# A minibinder against a Trichococcus phosphoesterase

The starting design was a helical minibinder of 75 residues that rested its second helix against a phosphoesterase from Trichococcus.

Target sequence: MVRILAVSDSHGRKDILNELAERYVNKVDYFVHCGDSELESSDLIWEIMTTVRGNCDYDPGLKDSFVLTIGDRKILTLHGHHHAVKTSNEKMKQEAKQNGASVVFYGHSHVPVAEQEDGIVFINPGSISQPRGPIREKTYCIVDIENNRLAVSYYTDQHKAVAALNQSFFI

Starting binder sequence: MAEFFRFFRADFSAEDSELFRELLRLAFRLLTRGDDPATRAEFRALFRRLRRSVDREQLREAFRDFRIFRRFLDA

Binder Phe7, Leu24, Phe28 and Leu31 covered a hydrophobic patch formed by target Ala21, Val25, Leu44, Ile45 and Ile48. Around it, binder Arg25, Arg29 and Arg33 made salt bridges with target Glu22, binder Arg67 paired with target Glu47, and binder Arg21 hydrogen-bonded to the target backbone.

All structures were predicted, and each mutation's effect came from comparing modelled interfaces rather than from measurement. Each mutant was built from, and judged against, the best design so far, called the incumbent.

## Helix 1 and the flanks of helix 2

The mutation p.Glu3Asn, in helix 1, was predicted to worsen binding. Binder Glu3 had no lasting contact with the target, yet the mutant could not be placed reliably. The contacts did not explain the loss.

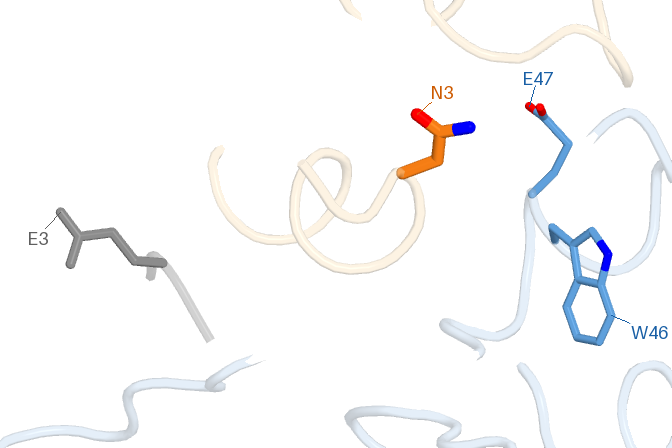
Position 3 in p.Glu3Asn, overlaid on the earlier pose near target Trp46 and Glu47, with the old side chain gray, the new one orange and target residues blue. Here and below, any dashes link polar atoms that lie close in one sampled model; a bond that most other predictions lack is treated as absent in the text.

In helix 2, p.Leu31Phe was disfavored by the calculation. The leucine had leaned on target Leu44, whereas the mutant's placement was uncertain. A bulkier, rigid ring may have fitted poorly there.

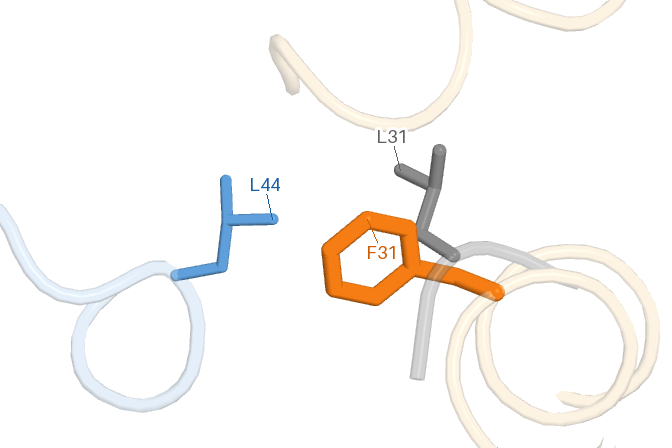
The mutation p.Leu31Phe beside target Leu44.

The charge reversal p.Glu22Lys, also in helix 2, was expected to reduce affinity sharply. The binder's own Glu22 had hydrogen-bonded to target Asn26, and no dependable complex emerged with lysine. A protonated lysine cannot accept a hydrogen bond, and it may also have repelled nearby binder arginines.

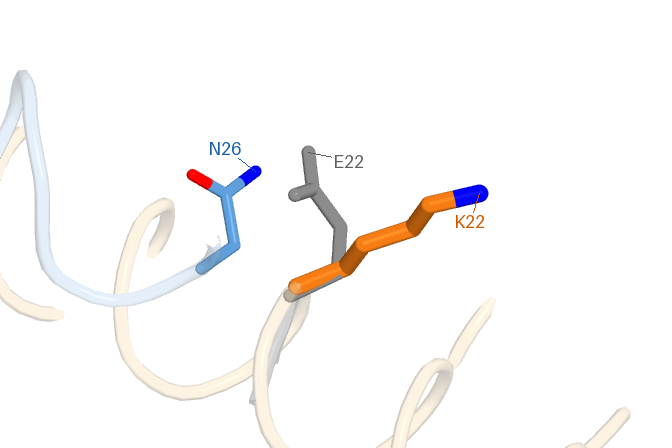
The mutation p.Glu22Lys, overlaid on the earlier pose, with target Asn26.

Back in helix 1, p.Phe5Lys left predicted affinity essentially unchanged. Neither side chain engaged the target consistently, and the starting design remained the incumbent.

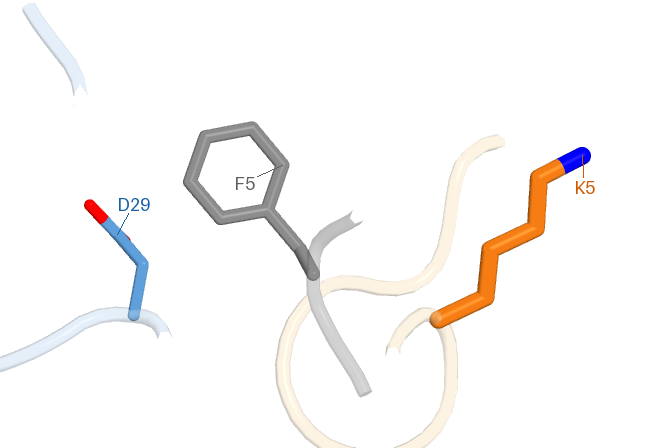
The mutation p.Phe5Lys near target Asp29.

A mutant combining p.Phe5Gln, p.Asp65Arg, p.Phe69Leu and p.Asp74Asn was predicted to bind better and became the incumbent. Unlike the phenylalanine, binder Gln5 lay against target Asp29 and Tyr30, plausible neighbors for a polar amide. Position 65 in helix 4 still only grazed target Glu47, while positions 69 and 74 in helix 5 stayed out of the interface. The binder shifted, bringing its Phe4 onto target Val25 and Ile48 and its Phe28 against target Glu22, while its Arg25 lost a salt bridge. No single mutation could be credited.

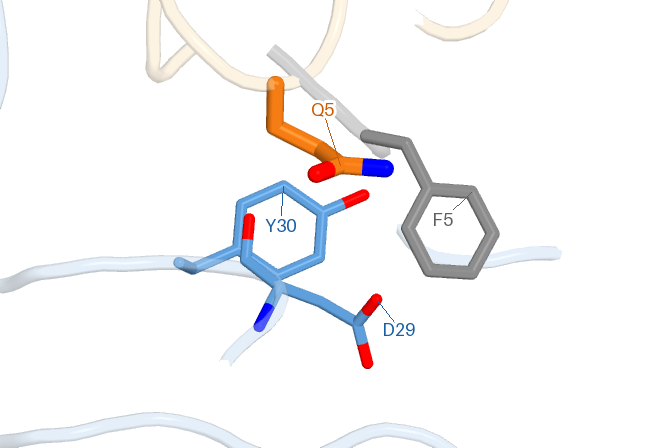
The mutation p.Phe5Gln with target Asp29 and Tyr30.

## Arginines at the target backbone

With p.Arg21Leu in helix 2, the design was predicted to bind far worse. The arginine had donated hydrogen bonds to the backbone of target Val25 and Val28 and rested against Asn26. Leucine's shorter, nonpolar side chain cannot make such bonds, which probably explained why the mutant found no convincing position.

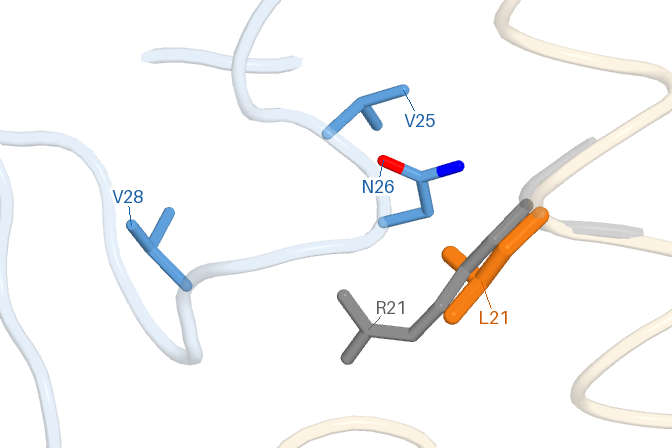
The mutation p.Arg21Leu, overlaid on the earlier pose, with target Val25, Asn26 and Val28.

The helix 5 mutation p.Arg67Ile was strongly disfavored by the calculation. Isoleucine still touched target Glu47 and bonded to it through its own backbone, but gave up the salt bridge, the contact with target Leu44 and the hydrogen bond to the backbone of target Ser42. Binder Arg21 and Thr32 also lost contacts, and new ones from binder Ala2 and Ile68 did not compensate. The site appeared to need arginine's reach and charge.

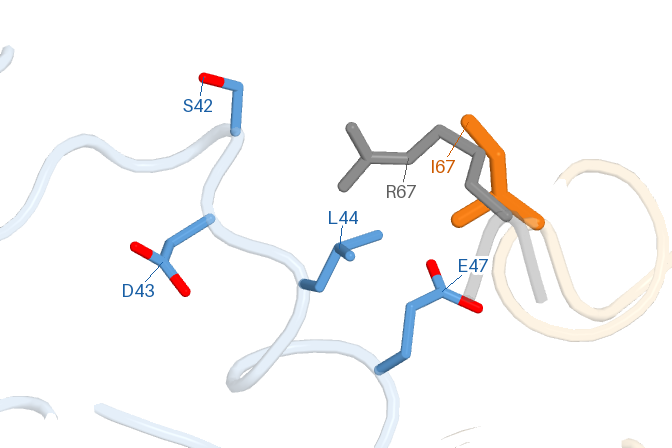
The mutation p.Arg67Ile with target Ser42, Asp43, Leu44 and Glu47.

## The central face of helix 2

The mutation p.Phe28His was expected to reduce affinity. Phenylalanine had nestled among target Asn18, Ala21, Glu22, Ile45 and Ile48, whereas histidine met target Tyr30 in a different binding arrangement. The more polar ring probably suited the hydrophobic patch poorly.

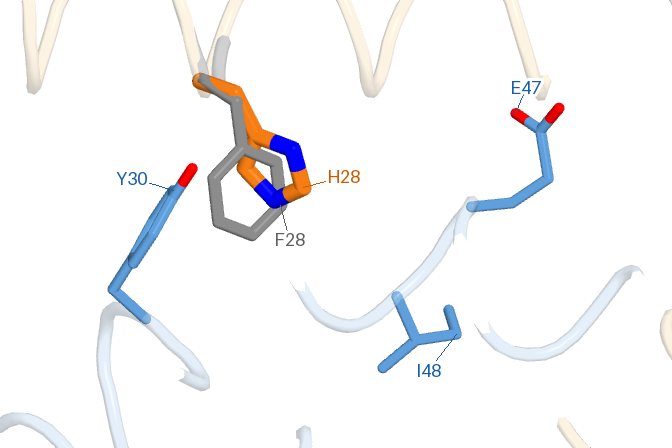
The mutation p.Phe28His, with the old binder overlaid on the new pose, near target Tyr30, Glu47 and Ile48.

Together, p.Gln5Asn, p.Phe28Ile, p.Arg29His and p.Arg33Asn made little difference to predicted binding and were not kept. Binder Ile28 retained contact with target Ala21, Glu22 and Ile48, and His29 replaced a salt bridge to target Glu22 with a hydrogen bond. The shorter Asn5 and Asn33 only brushed target Tyr30 and Glu22, respectively. As the binder shifted, its Phe4 and Leu24 lost hydrophobic contacts, but its Arg25 regained the salt bridge and its Leu31 met target Leu44. Gains and losses may have balanced.

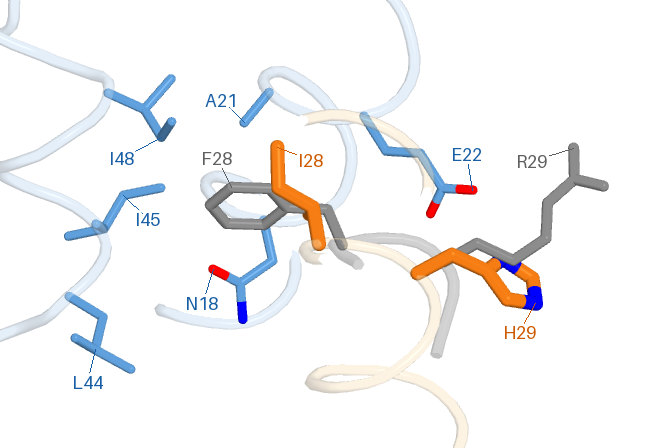
The mutations p.Phe28Ile and p.Arg29His with target Asn18, Ala21, Glu22, Leu44, Ile45 and Ile48.

## Around the hydrophobic patch

The mutant carrying p.Phe4Val, p.Arg9Leu, p.Glu22Asp and p.Arg65Met was predicted to bind much worse. Binder Phe4 had covered target Val25 and Ile48, and binder Glu22 had bonded to target Asn26. Arg9, in a binder loop, had no regular partner, and Arg65 merely skimmed target Glu47. Shortening residues 4 and 22 could have broken their contacts, but the complex was too uncertain to tell, and no mutation was isolated.

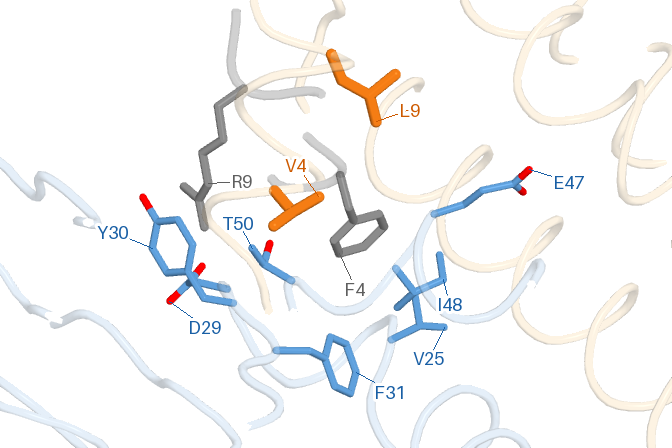
The mutations p.Phe4Val and p.Arg9Leu, overlaid on the earlier pose, with target residues including Val25, Tyr30 and Ile48.

In helix 2, p.Arg29Glu was expected to reduce affinity greatly. Arginine had lain against target Glu22 and formed a salt bridge with it, while the mutant had no well-defined placement. Repulsion between the two glutamates was a likely cause, since histidine had been tolerated here alongside other mutations.

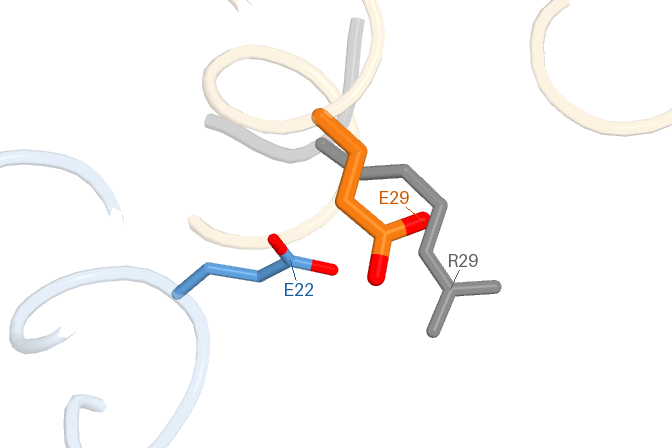
The mutation p.Arg29Glu, overlaid on the earlier pose, with target Glu22.

In helix 5, p.Arg71Phe was heavily disfavored by the calculation. Arginine had made only glancing contact with target Leu44, yet the mutant could not be positioned with confidence. So slight a contact did not account for so large an effect.

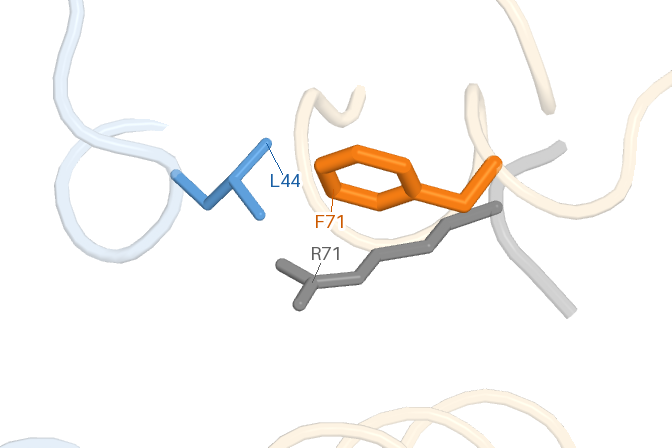
The mutation p.Arg71Phe, overlaid on the earlier pose, with target Leu44.

## The N-terminal segment and helix 2

Tried again on the current incumbent, p.Glu3Asn was expected to enhance affinity and was carried forward. Binder Glu3 had only just reached target Thr50, whereas Asn3 settled against target Tyr30. The same mutation had been disfavored in the starting design, so its effect depended on the background, perhaps because the binder had since shifted.

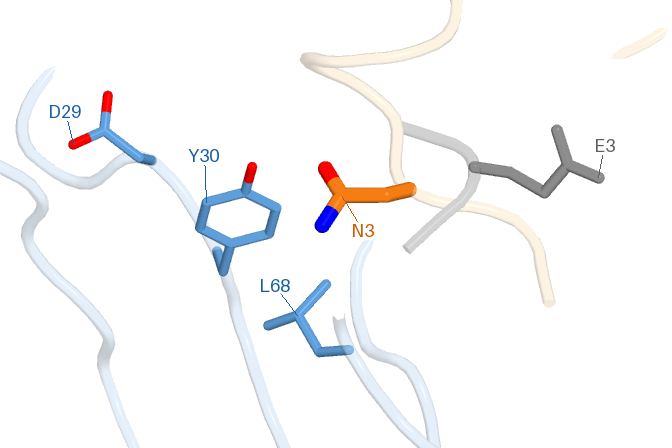
The mutation p.Glu3Asn with target Asp29, Tyr30 and Leu68.

The loop mutant p.Ser13Pro was predicted to bind far better and became the incumbent. Neither serine nor proline held a contact with the target. Elsewhere, binder Ala2 came to rest on target Ile48, Met49 and Thr50, while binder Asn3, Gln5 and Leu24 let go of target Tyr30, Asp29 and Ile48, respectively. Proline restricts the backbone and may have helped indirectly by repositioning the N-terminal segment.

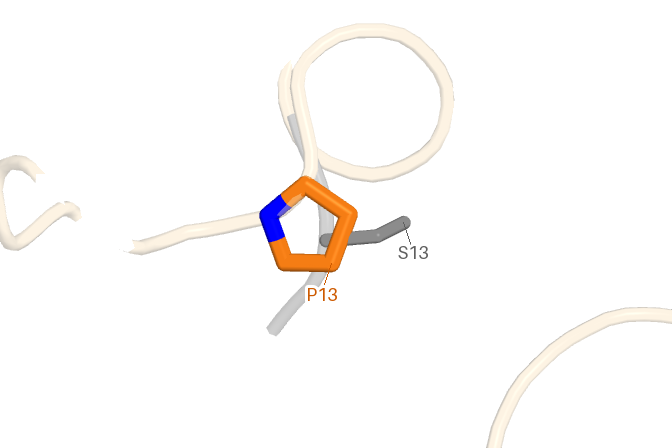
The binder around p.Ser13Pro.

The combination of p.Arg25Trp, p.Phe28Arg, p.Arg33Tyr and p.Arg67Gln was expected to reduce affinity severely and was not kept. Binder Arg25 had lain across target Glu22 and Val25, and Phe28 had covered the hydrophobic patch. Binder Arg33 and Arg67 had formed salt bridges with target Glu22 and Glu47, respectively. No trustworthy complex was obtained, plausibly because a charge entered the patch while those bridges were removed, though the effects could not be separated.

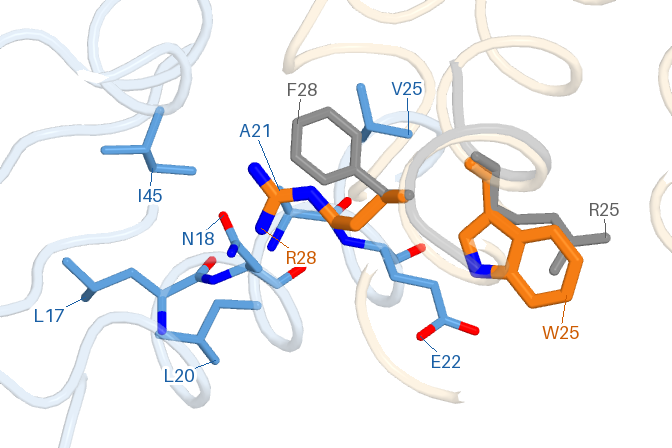
The mutations p.Phe28Arg and p.Arg25Trp, overlaid on the earlier pose, with target residues including Ala21, Glu22, Val25 and Ile45.

## The whole interface

The best design carried p.Glu3Asn, p.Phe5Gln, p.Ser13Pro, p.Asp65Arg, p.Phe69Leu and p.Asp74Asn. It was predicted to bind far better than the starting design, with a confidently modelled interface.

Final binder sequence: MANFQRFFRADFPAEDSELFRELLRLAFRLLTRGDDPATRAEFRALFRRLRRSVDREQLREAFRRFRILRRFLNA

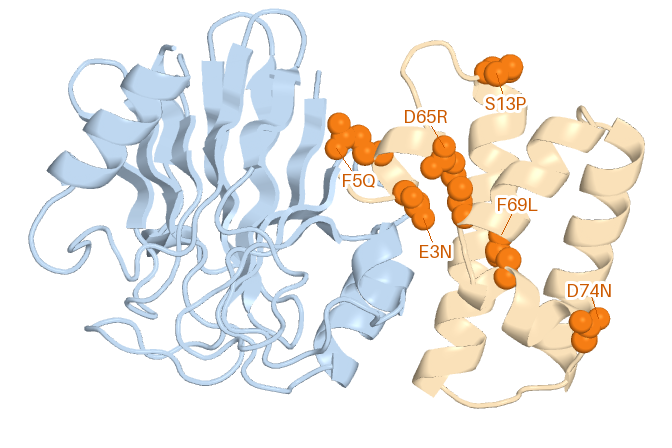
The final complex, with the target pale blue, the binder pale orange and side chains that differ from the start as orange spheres.

The predictions favored hydrophobic side chains over the target's Val25 and Ile48 patch, supplied by binder Ala2, Phe4, Leu24, Phe28 and Phe66. At position 28, isoleucine was tolerated in combination, but histidine alone was disfavored. Around this core, they favored arginine at binder positions 21 and 67 to reach the target backbone, with Arg67 also pairing with target Glu47, and a positive or hydrogen-bond-donating side chain at position 29 facing target Glu22. Proline was favored at binder position 13, and asparagine at position 3 only in the later background.

The calculations argued against nonpolar replacements for binder Arg21, Arg67 or Arg71, charge reversal at binder positions 22 or 29, and a bulky ring at position 31.